# A nanobody against a Lar family restriction alleviation protein

An arginine stands out at this site on a Lar family restriction alleviation protein from Pseudomonadota. It shares a helical surface with two tryptophans, and acidic residues lie on either side.

Target sequence: MAKYQCPVCGFPELREAPYSDGHGSFEICQCCGFQFGVSDNDCNVTFDEWKRVWVARGMPWESSDYLKPAGWNPKEQLKIAGLWDFET

Starting nanobody (VHH): QVQLQQSGGGLVQAGGSLRLSCAASGRTDSLSPFGWFRQAPGKEREFVGGIYWGGRAATYADSVRGRFTISRDDAKATVYLQMNSLKPEDTAVYYCATTERLILSRRPSDYDIWGQGTQVTVSS

Here is the predicted structure of the unmutated complex.
């Protein structure tokens, strides 16, 4: 099964590509809660705006349907994806 | 904790308009999701539409798209549901809801803070 990286939080196991043929997948990222096609297209929230709010809230695991992966480290996830741009 | 107080509603003829209000007391954080739901007699609650606090636009269920508009007044911490071109099928108790998670879900079970409900009755 193909796996895709979330462009907001770096979560590596999205089930669908976030966009295909210009349309959002409507998948909700298990990790950060961003919903492709809804948060952005319908509600006009950018990836960066979402990331900054999610990080400010402490990077919580957002899904109620899926368990947080063992050993999950959201800061490292962001760094591996090249999405961490906060000062230490 | 956030509390939600609803107002508006009532009886209106088909084709008419109503505006519902959902005032949040307590802190409303950026991107907190606010959903509108409705429950007709004998049916389960269904999603009507929703908005993120601080977001610039709203999302809608297909059955109301083009007729209903969600807006907010940041100074009053209030979300509105403007309902136009009302049909008898829109008759229901309308609820606003929020949660501390960031997910603007279409499922009522994902929300843990609810307004008290407002009856809307559309007569033919």
């Amino acid at each position: 099964m193909a796996k895709y990286q979330c462009p907001v939080c770096g979560f590596p196991e999205l089930r669908e590509a976030p966009y295909s043929d210009g349309h959002g997948s409507f998948e909700i990222c298990q990790c950060c809660g961003f919903q492709f096609g809804v948060s952005d297209n319908d509600c006009n929230v950018t990836f960066d705006e979402w990331k900054r709010v999610w990080v400010a809230r402490g990077m919580p695991w957002e899904s109620s349907d899926y368990l947080k992966p063992a050993g999950w480290n959201p800061k490292e996830q962001l760094k591996i994806a090249g999405l961490w741009d906060f000062e230490t | 904790q956030v509390q939600l107080q609803q107002s508006g509603g009532g009886l209106v003829q088909a084709g008419g308009s109503l505006r519902l209000s959902c005032a949040a007391s307590g802190r409303t954080d950026s991107l907190s999701p606010f959903g509108w739901f409705r429950q007709a007699p004998g049916k389960e609650r269904e999603f009507v539409g929703g908005i993120y606090w601080g977001g610039r636009a709203a999302t809608y269920a297909d059955s109301v798209r083009g007729r209903f508009t969600i807006s907010r007044d940041d100074a009053k911490a209030t979300v509105y549901l403007q309902m136009n071109s009302l049909k008898p099928e829109d008759t229901a108790v309308y609820y606003c809801a929020t949660t501390e998670r960031l997910i603007l879900s279409r499922r009522p079970s994902d929300y843990d803070i609810w307004g008290q409900g407002t009856q809307v009755t559309v007569s033919s």

The arginine is the target's Arg57. Numbering is sequential along each chain, with no antibody scheme applied. Structures and effects alike are computer predictions, unconfirmed by experiment. Each design is made from the working design, the best so far, and compared with it.

## CDR1 and the target's arginine

The first design mutates the binder's aspartate 29 to tryptophan, and the predicted effect is strongly negative. Asp29 only grazes the target's Arg57, whereas the indole rests against it. The added contact may not make up for losing a negative charge near that arginine.

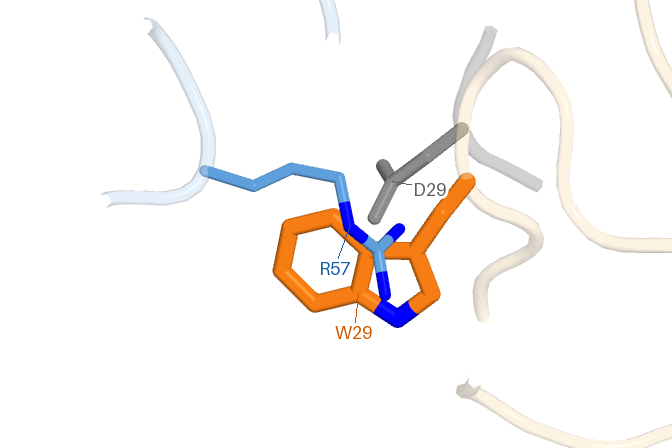
Aspartate 29 to tryptophan beside Arg57, with the old side chain gray, the new one orange and the target blue. Only one of the repeated predictions is pictured each time, with dashes for its possible hydrogen bonds; the text follows the consensus of the predictions, so the two can differ.

Aspartate 29 to glutamate, with aspartate 110 to tyrosine in CDR3, has a strongly negative predicted effect. Glu29 still only brushes the target's Arg57, and Tyr110 gives up a faint contact with its Ser64. The binder's Ala57 also loses a backbone hydrogen bond to target Cys43. Either mutation could be responsible.

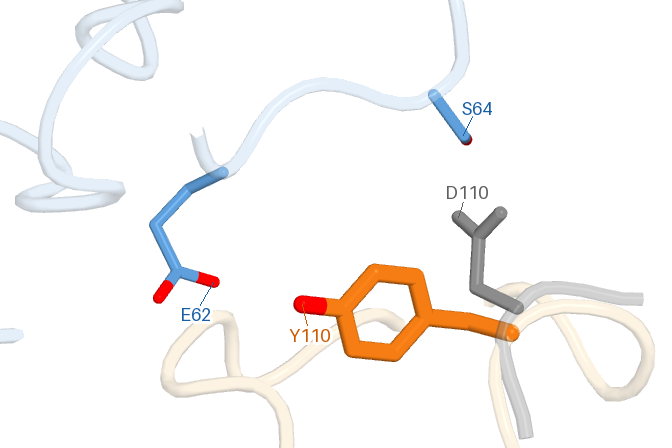
Aspartate 110 to tyrosine, with the target's Glu62 and Ser64.

For serine 30 to alanine with serine 32 to arginine, the predicted effect is positive. Both serines hydrogen-bond to the target's Arg57, Ser30 through its backbone. Ala30 instead sets its methyl against target Val53, while Arg32 finds no lasting partner. The nonpolar contact may help, but neither mutation can be credited alone. This becomes the working design.

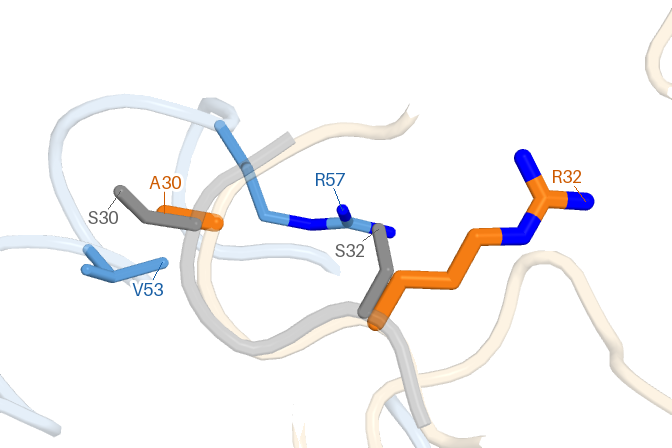
Serine 30 to alanine and serine 32 to arginine, with the target's Val53 and Arg57.

## The surface around the target's Trp50 and Cys43

Leucine 31 to asparagine and tyrosine 52 to leucine together give a strongly negative predicted effect. Leu31 in CDR1 lies against the target's Val45, Trp50 and Val53. Tyr52 in CDR2 meets target Ser39, Cys43 and Trp50, hydrogen-bonding to the serine. The variant has no reliable placement, plausibly because it gives up both nonpolar packing and that bond.

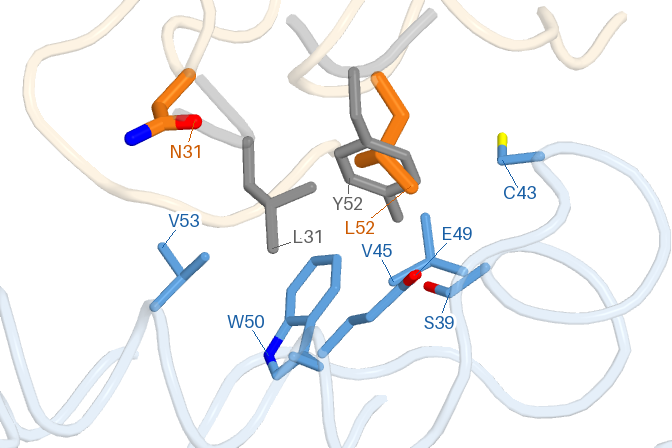
Tyrosine 52 to leucine and leucine 31 to asparagine, near the target's Ser39, Val45, Trp50 and Val53.

With alanine 57 to leucine and arginine 101 to tyrosine, the predicted effect is strongly negative, and the complex cannot be modelled with confidence. In the working design, Ala57 pairs backbone to backbone with the target's Cys43, and Arg101 in CDR3 hydrogen-bonds to the backbone of target Glu62 and Ser63. Leucine may crowd the pairing, though its role is not isolated.

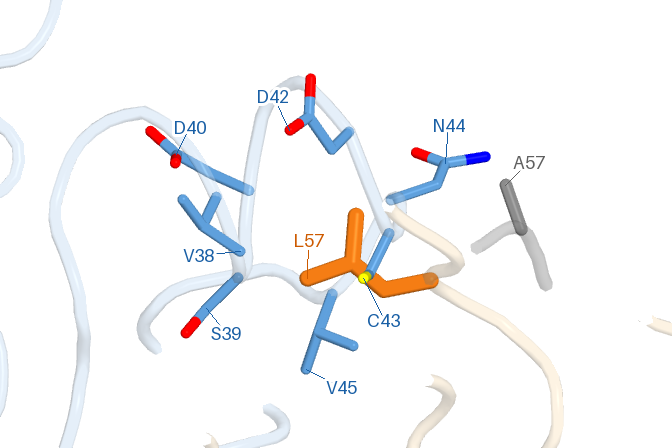
Alanine 57 to leucine, overlaid on the earlier design's pose near the target's Asp42, Cys43 and Asn44.

Mutating leucine 31 to tyrosine and alanine 57 to lysine has a strongly negative predicted effect. Tyr31 retains leucine's partners and adds the target's Glu49, while Lys57 lies along target Cys43 and Asn44. However, binder residues 56 and 57 lose their backbone hydrogen bonds to that cysteine. Broader side-chain contact seems a poor substitute for them.

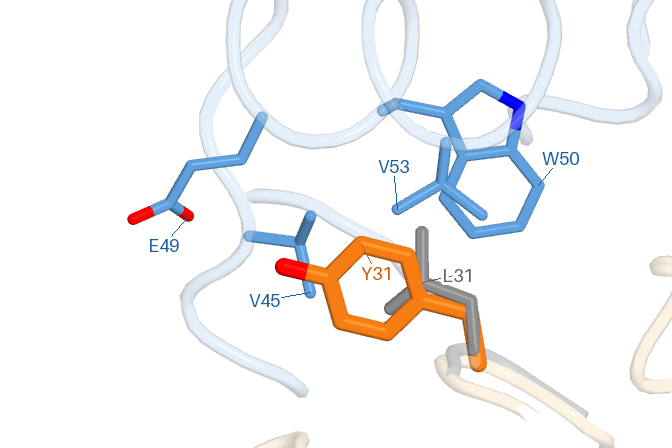
Leucine 31 to tyrosine among the target's Val45, Glu49, Trp50 and Val53.

The predicted effect of leucine 31 to methionine with tyrosine 52 to threonine is strongly negative. No dependable binding geometry emerges. Methionine stays nonpolar, but threonine is probably too short to span the target's Ser39 and Trp50 as tyrosine does. That makes the lost ring a suspect, without clearing methionine.

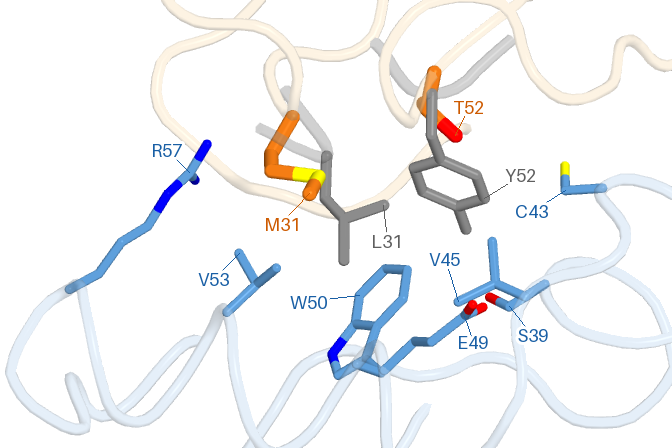
Leucine 31 to methionine and tyrosine 52 to threonine, near the target's Ser39, Cys43, Val45 and Trp50.

## CDR2 along the target's Asp42

Threonine 59 to serine, paired with arginine 107 to tyrosine, yields a strongly negative predicted effect. Ser59 keeps the hydrogen bond to the target's Asp42 but, lacking a methyl, no longer touches its Val38 and Cys43. In CDR3, Tyr107 forfeits the salt bridge to target Asp65. Both losses may matter.

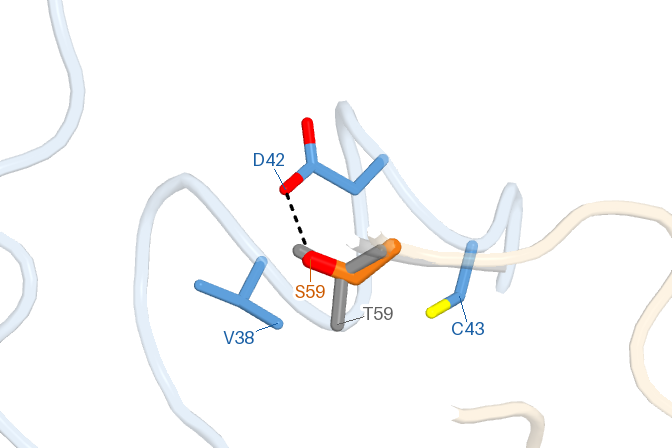
Threonine 59 to serine, with the target's Val38, Asp42 and Cys43.

When glycine 50 goes to lysine and threonine 59 to arginine, the predicted effect is strongly negative. Gly50 just skims the target's Cys43, and Thr59 fits against the same residue. The variant's position on the target is uncertain, perhaps because long, charged side chains find little room here.

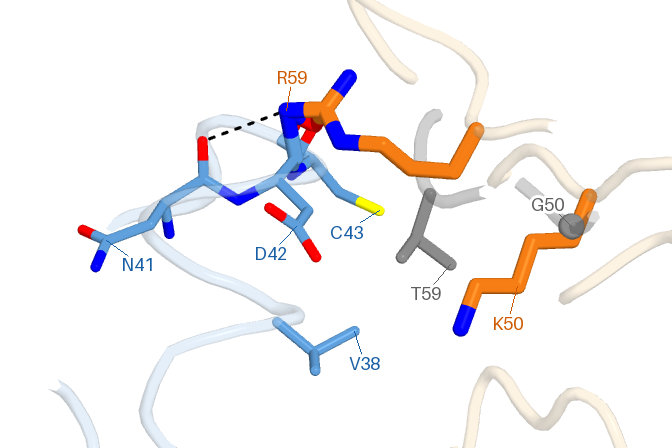
Threonine 59 to arginine and glycine 50 to lysine, near the target's Val38, Asp42 and Cys43.

Arginine 32 back to serine, with alanine 57 to arginine, produces a strongly negative predicted effect. Ser32 regains its hydrogen bond to the target's Arg57. The binder's new arginine bonds to the backbone of target Asn41 and Asp42, but alanine's pairing with Cys43 is gone. This fits a preference for a small residue at binder position 57, although no design tests that alone.

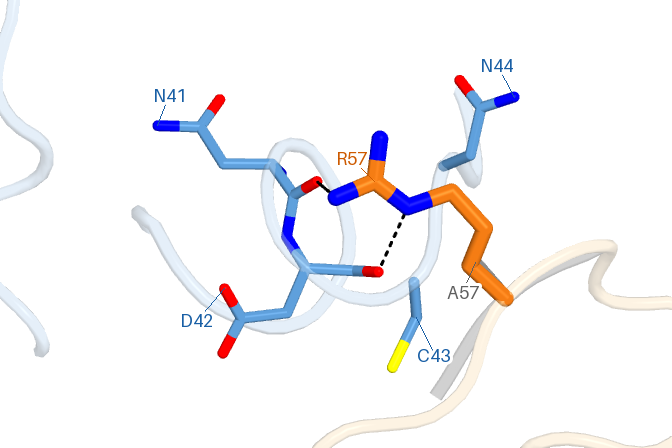
Alanine 57 to arginine beside the target's Asn41, Asp42, Cys43 and Asn44.

## CDR3 and the target's acidic loop

For arginine 107 to lysine, the predicted effect is negative. Both residues form a salt bridge with the target's Asp65, so the contacts leave the difference unexplained. Arginine's flat guanidinium may simply engage the carboxylate better.

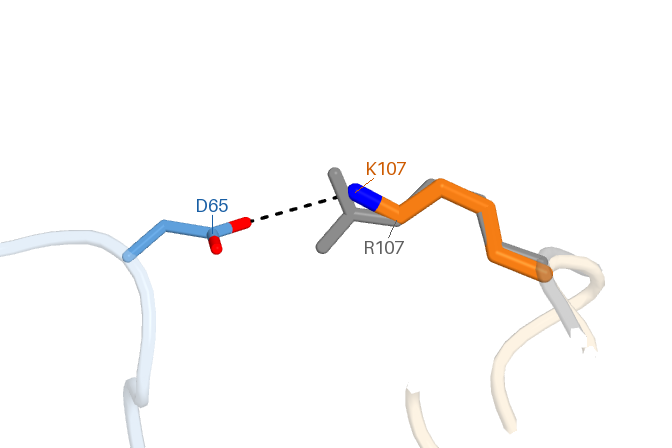
Arginine 107 to lysine opposite the target's Asp65.

For arginine 101 to glycine, the predicted effect is positive. The hydrogen bonds to the backbone of the target's Glu62 and Ser63 disappear, leaving only glancing contact with its Arg57 and Glu62. The binder's Ala30 also leaves target Val53. These losses do not explain the gain, but glycine's flexibility may help the loop settle. The mutation joins the working design.

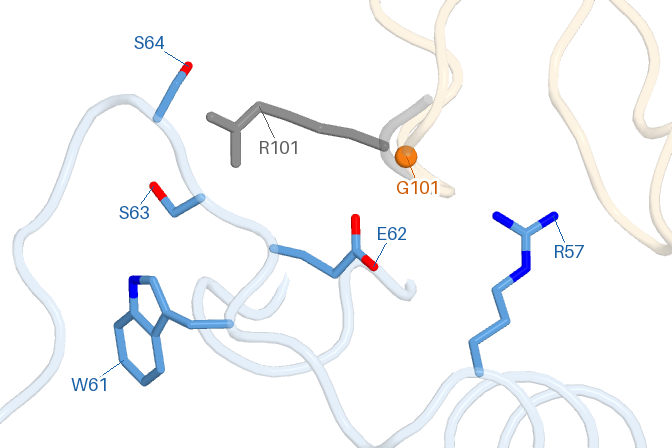
Arginine 101 to glycine, with the target's Arg57, Glu62, Ser63 and Ser64.

## Polar and nonpolar contacts across the loops

Threonine 59 to aspartate has a strongly negative predicted effect, leaving no trustworthy model of the complex. Threonine hydrogen-bonds to the target's Asp42 and nestles against its Val38 and Cys43. Aspartate probably repels the former and offers the others little nonpolar surface.

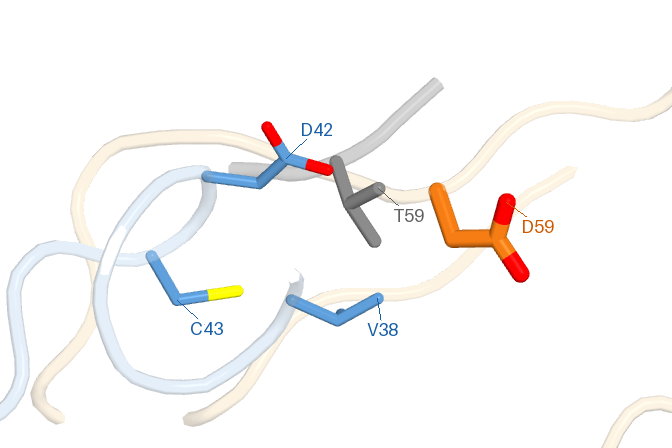
Threonine 59 to aspartate, with the target's Val38, Asp42 and Cys43.

The predicted effect of arginine 32 to threonine is negative. Both side chains only brush the target's Arg57. The binder's Asp29 gains a salt bridge to that residue, while Ala30 loses the backbone hydrogen bond it has with it in the working design. Position 32 may therefore act indirectly, by shaping CDR1.

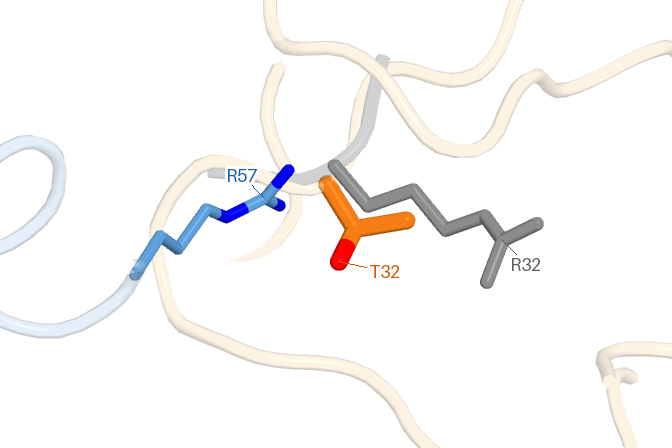
Arginine 32 to threonine near the target's Arg57.

Aspartate 29 to phenylalanine with leucine 102 to lysine gives a strongly negative predicted effect and no credible docking. Asp29 is peripheral, but Leu102 sits among the target's Trp50, Trp54, Arg57 and Glu62. Burying a charge there is probably costly, though phenylalanine may contribute too.

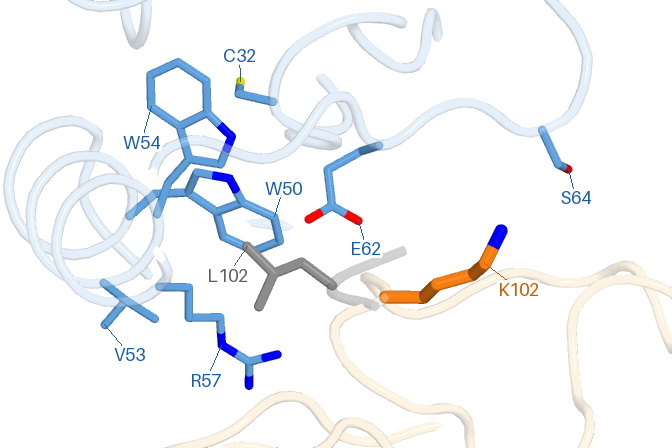
Leucine 102 to lysine, overlaid on the earlier design's pose among the target's Trp50, Trp54, Arg57 and Glu62.

With leucine 104 to isoleucine, the predicted effect is negative. Either isomer only lightly touches the target's Gln35 and Cys43. The binder's Tyr52 gains contact with target Val45, but Ala57 loses its backbone bond to the cysteine. Branching nearer the backbone may nudge CDR2 out of place.

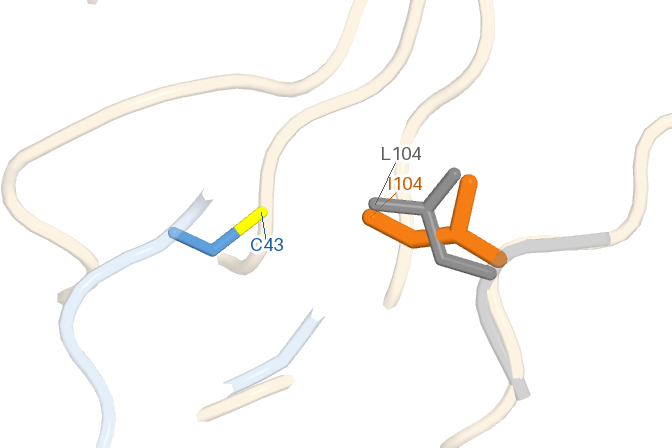
Leucine 104 to isoleucine beside the target's Cys43.

## What the target asks of a binder

The best design carries serine 30 to alanine, serine 32 to arginine and arginine 101 to glycine. Its interface is modelled confidently, and its predicted effect relative to the start is strongly positive.

Final sequence: QVQLQQSGGGLVQAGGSLRLSCAASGRTDALRPFGWFRQAPGKEREFVGGIYWGGRAATYADSVRGRFTISRDDAKATVYLQMNSLKPEDTAVYYCATTEGLILSRRPSDYDIWGQGTQVTVSS

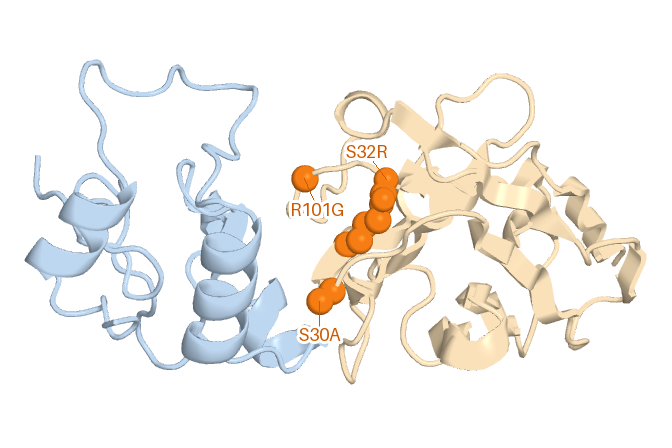
The final complex, with the target pale blue, the binder pale orange and side chains that differ from the start as orange spheres.

The predictions favor a nonpolar center, with the binder's Leu31, Tyr52 and Leu102 around the target's Trp50. In CDR2, they favor a small Ala57 paired with the backbone of target Cys43, and Thr59 offering both a hydroxyl to target Asp42 and a methyl for packing. At the edges, the binder's Arg56 and Arg107 meet the target's Glu49 and Asp65. The binder's Ile103 against target Ile28, and the backbone bonds from Ala30 and Glu100 to target Arg57, complete the interface.

Arg32, Gly101 and Leu104 are preferred in the binder despite little direct contact. The predictions argue against tryptophan at 29, an acid at 59 and, less directly, bulk at 57 or charge at 102. Added contacts generally do not pay when they come at the expense of the backbone pairing with the target's Cys43.